# A nanobody against a bacterial nucleotidyltransferase domain

The target is a nucleotidyltransferase domain-containing protein from bacteria.

Target sequence: MTGVVVKSVDEAAVHRAMDAYAARLLAAHPAVEEIVVFGSFAEGNWAPGSDLDVFVVLSHSPKPVRDRIPDLLPGAFPVGVDLFPFTREEVSARIPSPLLDAVARSRWRYSRGSRSDGRRADRPPPSLLR

Starting nanobody, numbered sequentially along its chain: QVQLVESGGGLVQTGDSLRLSCAASGRISSRSILGWFRQAPGKERELVAAIHWSKGWTYYADFAKGRFTISRDNAKNMLYLRMSSLKPEDTAVYYCAADTDYYGPFSEGGYDYWGQGTQVTVSS

In silico complex, binder last:
Amino acid sequence: MTGVVVKSVDEAAVHRAMDAYAARLLAAHPAVEEIVVFGSFAEGNWAPGSDLDVFVVLSHSPKPVRDRIPDLLPGAFPVGVDLFPFTREEVSARIPSPLLDAVARSRWRYSRGSRSDGRRADRPPPSLLR
Amino acid sequence: QVQLVESGGGLVQTGDSLRLSCAASGRISSRSILGWFRQAPGKERELVAAIHWSKGWTYYADFAKGRFTISRDNAKNMLYLRMSSLKPEDTAVYYCAADTDYYGPFSEGGYDYWGQGTQVTVSS
Repeated sequence: MTGVVVKSVDEAAVHRAMDAYAARLLAAHPAVEEIVVFGSFAEGNWAPGSDLDVFVVLSHSPKPVRDRIPDLLPGAFPVGVDLFPFTREEVSARIPSPLLDAVARSRWRYSRGSRSDGRRADRPPPSLLR
Repeated sequence: QVQLVESGGGLVQTGDSLRLSCAASGRISSRSILGWFRQAPGKERELVAAIHWSKGWTYYADFAKGRFTISRDNAKNMLYLRMSSLKPEDTAVYYCAADTDYYGPFSEGGYDYWGQGTQVTVSS
């Protein structure tokens, strides 16, 4: 299992890759309104093997959620990516959930208009392990 | 197919603590959200707390924050709710529930498996 191999994660590389990925999503997909990185990388408690959790808010989609994923995934990326591509209507679910609560707490966001005043991850440059 | 069985309810006094347990059987996918709901007589069922099965993300209703703790043991397929500083208004039937496909719609909550409930009664 990959979990028995100690791997260095270069957090700066993950941030740079995510910035580029977010830019590509916004450029290529007019329905994308907001992108939120959440979960362990956004909170600073990731472990080796952790995926980057990425929530994408869409204005609309004619597809069920699972069918949206292939078109939105990045190509090469330094870590695994777990993608949550929901429409704004779907996000307005009546019952709160741990997923939406985690998304709401995140400061690591991208939106149209280039500068949303929402903060990207509020992290100092990490101490990288090799 | 998932089956959920609650235990740990009972009669306690104001200020007491109580731990509810929920034994899950069947396959709980890593994408599942498990939660505790409660229903007092004459009231609508309400979410108390929920946890993402693999990620461990939690949610708490306002009345539960600071008093209740949800946790899970993936290896034993157990969900827990530790309740402290109990008040008479916490008196209700408590239900364990599972949402086994969090990619589904957020409307209506999406919880598709429910336990039978366990009664918690908090006397003054």

All the structures and binding outcomes here come from computation, and none has been measured.

## The CDR loops around the target's Pro98

Should we worry that A50Q, T58E and S107F together might wreck binding? Yes, binding is predicted to be far worse than for the starting design, our first running best. The binder's Ala50, in CDR2, rests against the target's Pro98. Thr58 only grazes the target's Pro98 and Asp101, and Ser107, in CDR3, grazes its Arg94. The candidate has no reliable bound pose, so we cannot inspect its new contacts. Glutamine may crowd the proline, or glutamate may repel the target's aspartate, but three simultaneous mutations leave the cause open.

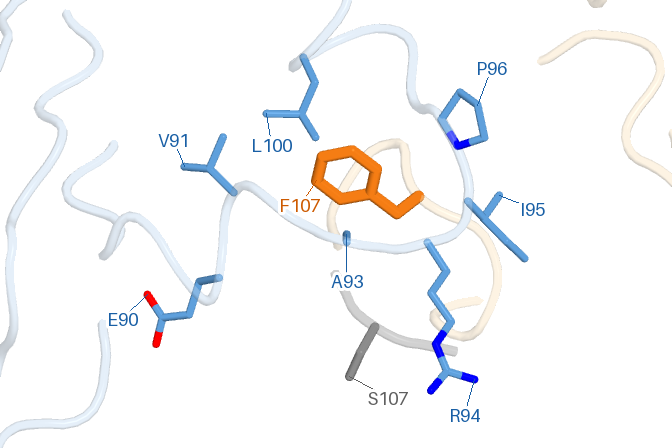
S107F near the target's Ala93, Arg94 and Ile95, with the old side chain gray, the new one orange and the target's residues blue. Here and below, any dashes link polar atoms that lie close in one sampled model; some don't hold up in repeat predictions, and the text doesn't count them.

Suppose we introduce S32W, I33N and G109D: what happens to binding? Predicted binding falls sharply, again without a trustworthy pose. In CDR1, Ser32 has no steady contact with the target, while Ile33 lies against its Pro98. Gly109, in CDR3, just brushes the target's Ile95. Asparagine is a polar substitute for a hydrocarbon side chain and may suit the proline ring poorly, though the bulky tryptophan or the new charge could also be responsible.

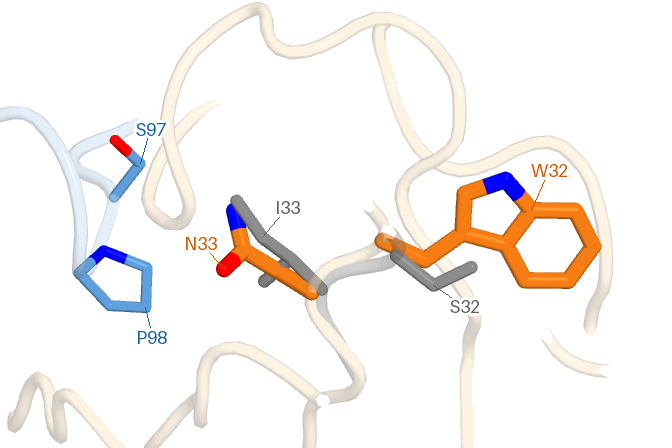
I33N and S32W with the target's Ser97 and Pro98.

Is binding better after Y103F, F106L and G109N, all in CDR3, or not? It is not: the prediction is much worse, and the complex cannot be placed with confidence. The binder's Tyr103 sits against the target's Val65, Ile69 and Phe84, and Phe106 meets its Phe86, Glu90, Val91 and Leu100. Removing a hydroxyl and trading a ring for leucine look like mild changes. Together with the loss of a flexible glycine, however, they may alter how the loop lies.

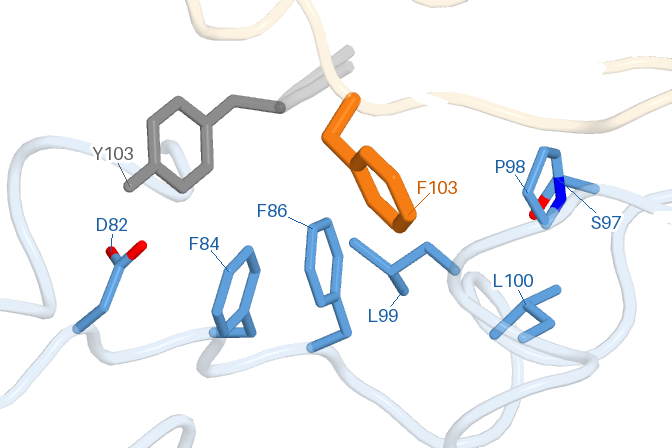
Y103F with the target's Asp82, Phe84, Phe86 and Leu99.

## CDR2 and its neighbours

Does W57F cost us anything in binding to the target? Yes, binding is predicted to weaken. The binder's Trp57 spans the target's Phe38, Gly39, Asp53, Pro98, Leu99 and Ala102. Phenylalanine keeps much of that contact but loses Asp53 and Leu99, while the binder's Lys55 now lies more closely along Asp53. The likely lesson is about size: a single ring cannot cover as much of this broad patch as tryptophan's fused rings do.

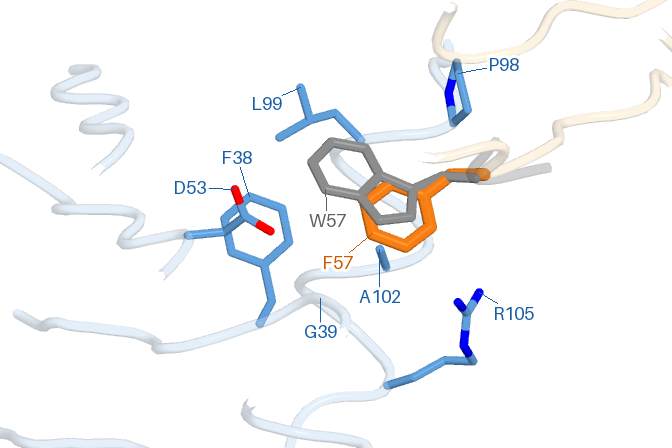
W57F among the target's Phe38, Gly39, Asp53, Pro98, Leu99 and Ala102.

Is there reason to fear for binding with K55N? There is: modelled binding drops steeply, and no dependable pose remains. The binder's Lys55 forms salt bridges with Asp53 and Asp82, two acidic residues on the target's strands. Asparagine is shorter and neutral, so it can neither reach as far nor balance their charge. With only one mutation here, we can reasonably infer that this lysine helps anchor the complex.

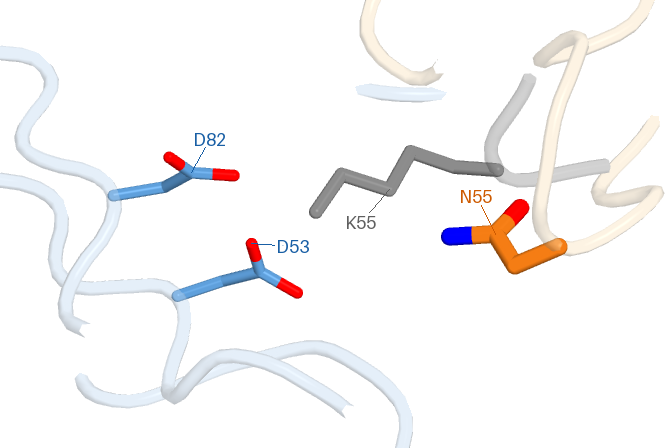
K55N beside the target's Asp53 and Asp82.

What happens to binding if we bring in I51R, Y59M and Y103V? It is predicted to decrease greatly, and the model settles on no convincing pose. The binder's Ile51 hardly reaches the target's Pro98, but Tyr59 lies along the whole stretch of Pro96, Ser97, Pro98 and Asp101. Methionine lacks that flat face, and valine in place of Tyr103 offers little to the hydrophobic patch around the target's Val65. Either lost ring could matter, as could the long, charged arginine.

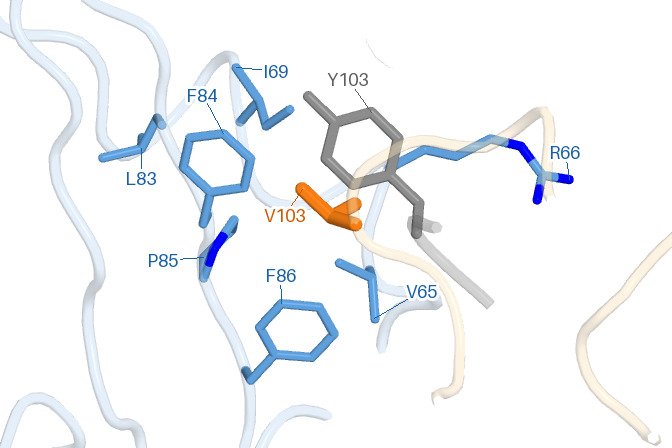
Y103V near the target's Val65, Arg66, Ile69 and Phe84.

Do Y59D, Y102F and G109K leave us with better binding? No, computed binding is far worse, and the pose is again uncertain. Aspartate removes the ring at position 59 and puts a negative charge where it could repel the target's Asp101. In CDR3, Tyr102 touches the target's Phe84 and Leu99; phenylalanine keeps its ring but gives up its hydroxyl. Both candidates that replace Tyr59 fare badly, although neither tests that position alone.

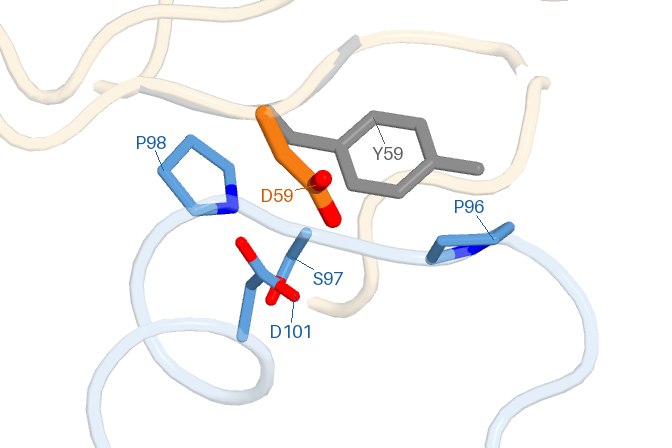
Y59D along the target's Pro96, Ser97, Pro98 and Asp101.

## The target's Arg94 to Pro98 stretch

Is there a price in binding for F106L by itself? Yes, some predicted binding is lost. The binder's Leu106 leaves the phenylalanine's partners, the target's Phe86, Glu90, Val91 and Leu100, and leans on Arg94 instead. Other CDR3 contacts change too: Tyr102 gains a backbone hydrogen bond to the target's Arg94, and Tyr103 picks up its Phe86. The loop seems able to settle another way, but with leucine that arrangement apparently does not repay what it gives up.

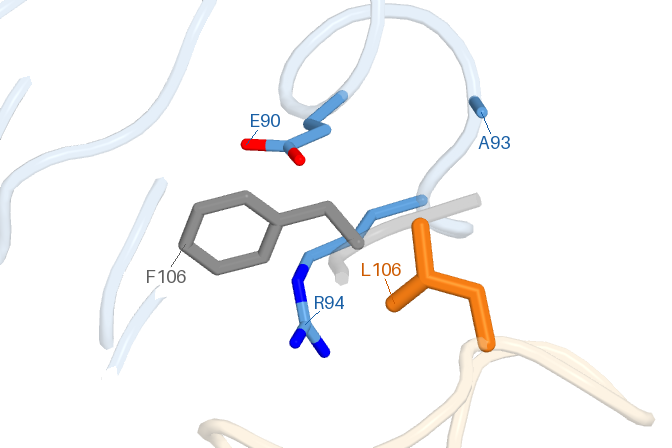
F106L near the target's Glu90, Ala93 and Arg94.

Should A50L make us nervous about binding? It should: binding is expected to be much poorer, with no credible pose. Leucine is hydrophobic and might seem a natural partner for the target's Pro98, but the binder's Ala50 already touches that ring. Probably there is no room for more. That reading also fits the earlier candidate with glutamine here, and this time the position is tested alone.

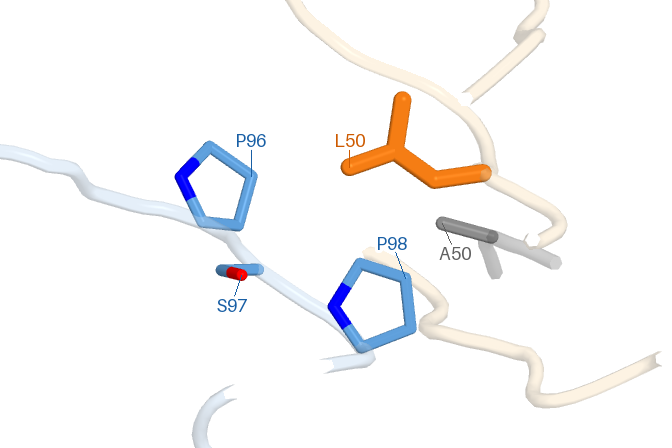
A50L beside the target's Pro96, Ser97 and Pro98.

Now take Y102H, G109T and Y111F: where does binding go? Far down, in the prediction, and we have no firm pose to examine. Histidine offers a smaller, more polar ring to the target's Phe84 and Leu99. Phenylalanine strips the hydroxyl from the binder's Tyr111, which rests on the target's Ile95, and threonine restricts the backbone at position 109. Every candidate so far that changes Gly109 has done poorly, but always with other mutations, so we cannot conclude that glycine is required.

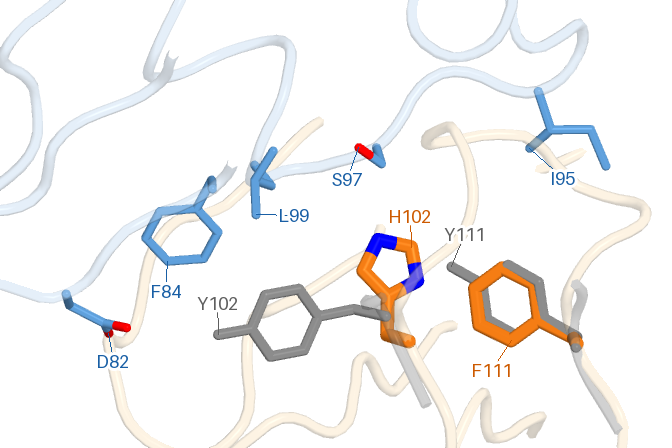
Y102H and Y111F with the target's Phe84, Ile95, Ser97 and Leu99.

Is binding better with F106S, S107K and G109H, or not? Better, yes, according to the prediction, and this candidate becomes the running best, carrying all three mutations forward. The mutated side chains hardly explain it. The binder's Ser106 and His109 make no steady target contact, and Lys107 only skims Arg94, as serine did. The visible gain is the backbone hydrogen bond from the binder's Tyr102 to the target's Arg94.

That bond also appears with F106L, so it cannot be the whole answer. Perhaps these three residues together suit the alternative arrangement of CDR3 better than leucine alone does. We cannot credit any one of them, but we do learn that neither Phe106 nor Gly109 is indispensable in the model.

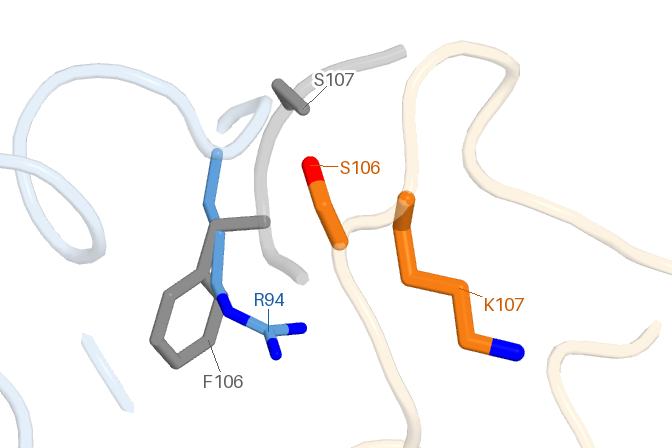
F106S and S107K near the target's Arg94.

## The target's Arg66, Pro98 and Leu99

Do I33V, A50T and G104N cost us any binding? Yes, a great deal is predicted to go, relative to the new running best. The binder's Val33 and Thr50 still touch the target's Pro98, and Asn104, like the glycine before it, scarcely meets Arg94. The larger changes lie elsewhere. The binder's Tyr103 gains the target's Leu99, and Pro105 gains its Val65 and Glu90. Meanwhile the target's Arg66 loses both its contact with Tyr103 and a salt bridge with the binder's own Asp101. This suggests that CDR3 has shifted and that the new contacts are a poor exchange.

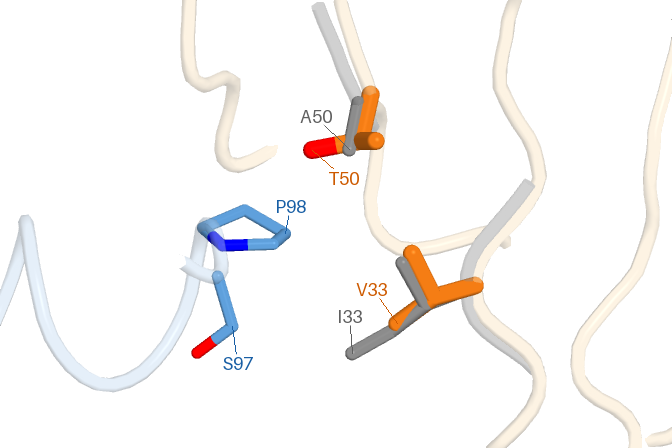
I33V and A50T beside the target's Ser97 and Pro98.

Might I33V, D101E and Y111I spoil binding? They might well: the prediction is far worse. The binder's Val33 again stays on the target's Pro98. Glu101 keeps the negative charge, yet only brushes the target's Arg66 and Arg94, and the salt bridge is gone, perhaps because the longer side chain misplaces its carboxylate. The binder's Ile111 lets go of Ile95 and Tyr103 loses Arg66, although Trp57 gains Phe84. These last two candidates share both I33V and a loosened hold on the target's Arg66, so neither can be singled out as the cause.

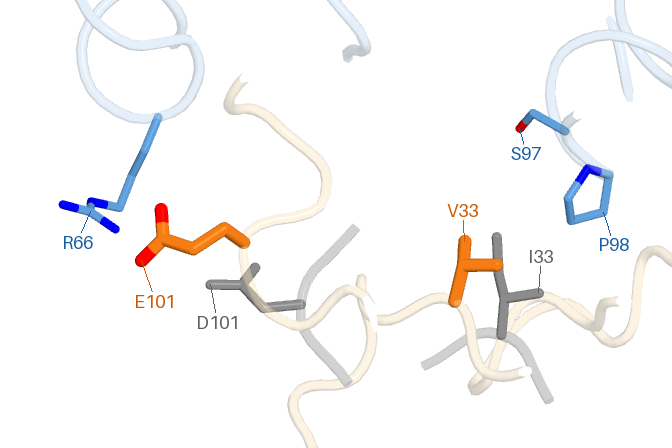
I33V and D101E with the target's Arg66, Ser97 and Pro98.

If we introduce W57M, Y102D and G110L, what becomes of binding? It decreases in the model. The binder's Met57 retains only Phe38 and Pro98 from tryptophan's broad footprint. In the running best, Tyr102 lies against the target's Phe86, Arg94 and Leu99 and hydrogen bonds to Arg94 and Ser97; aspartate holds none of these contacts steadily.

There are gains. The binder's Leu110 reaches Arg94, where glycine only brushed Ile95. Its Arg31 meets Phe84 and hydrogen bonds to the backbone of Leu83, and Lys55 lies closer along Asp53. These seem too little to replace two large aromatic side chains.

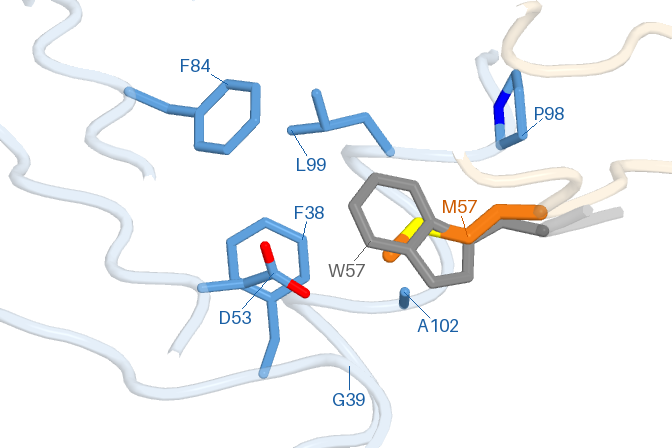
W57M among the target's Phe38, Gly39, Pro98 and Leu99.

Is binding better after H52Y, or not? Yes, it is predicted to be far better, and this candidate becomes the running best. In CDR2, the binder's His52 makes only glancing contact with the target's Pro98, whereas Tyr52 sits against both Pro98 and Leu99. The larger ring probably fills space the histidine leaves open, and an aromatic face suits both proline and leucine. As the only mutation, it earns the credit.

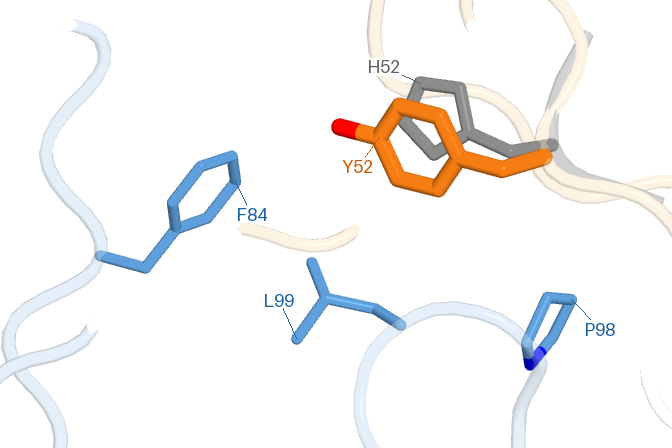
H52Y with the target's Phe84, Pro98 and Leu99.

## What the target wants

The best design overall carries H52Y, F106S, S107K and G109H. It has a confidently modelled interface and is predicted to bind far better than the starting nanobody.

Final sequence: QVQLVESGGGLVQTGDSLRLSCAASGRISSRSILGWFRQAPGKERELVAAIYWSKGWTYYADFAKGRFTISRDNAKNMLYLRMSSLKPEDTAVYYCAADTDYYGPSKEHGYDYWGQGTQVTVSS

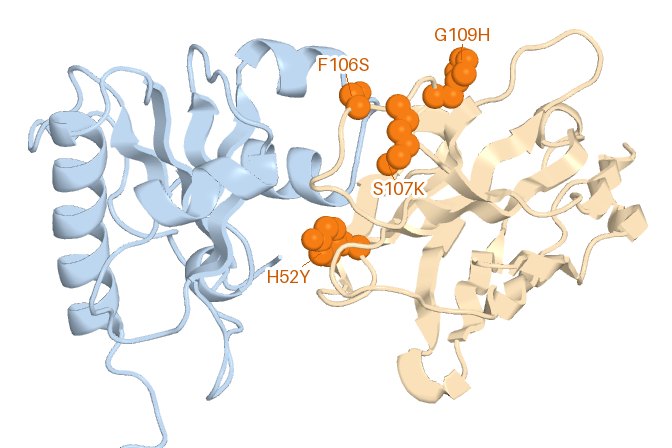
The final complex, with the target pale blue, the binder pale orange and the side chains that differ from the start as orange spheres.

The predictions favor a closely fitted, largely aromatic surface around the target's Pro98 and Leu99. On the binder, that means tyrosine at 52, the full breadth of tryptophan at 57 and a small alanine at 50. Ile33 and Tyr59 complete this surface and look worth keeping, though neither is tested alone. The binder's Phe37, Leu47 and Tyr111 cover the target's neighbouring Ile95 and Pro96.

They also favor well-placed charges: the binder's Lys55 against the target's Asp53 and Asp82 and, less directly, its Asp101 against the target's Arg66. In the final CDR3, Tyr102 combines ring contacts with hydrogen bonds to the target's Arg94 and Ser97, while Tyr103 covers the patch from Val65 to Phe86 and bonds to the backbone of Leu83. Gly104 makes a backbone hydrogen bond to Arg94, and Ser106 now bonds to the backbone of Ala93. The binder's Arg31 remains near the like-charged Arg66, an untested blemish.

The predictions argue against adding bulk at 50, shrinking Trp57 or neutralizing Lys55, and they suggest caution over replacing the contacting tyrosines or loosening the hold on the target's Arg66. Positions 106, 107 and 109 can change, but the model supports serine, lysine and histidine there only as a set.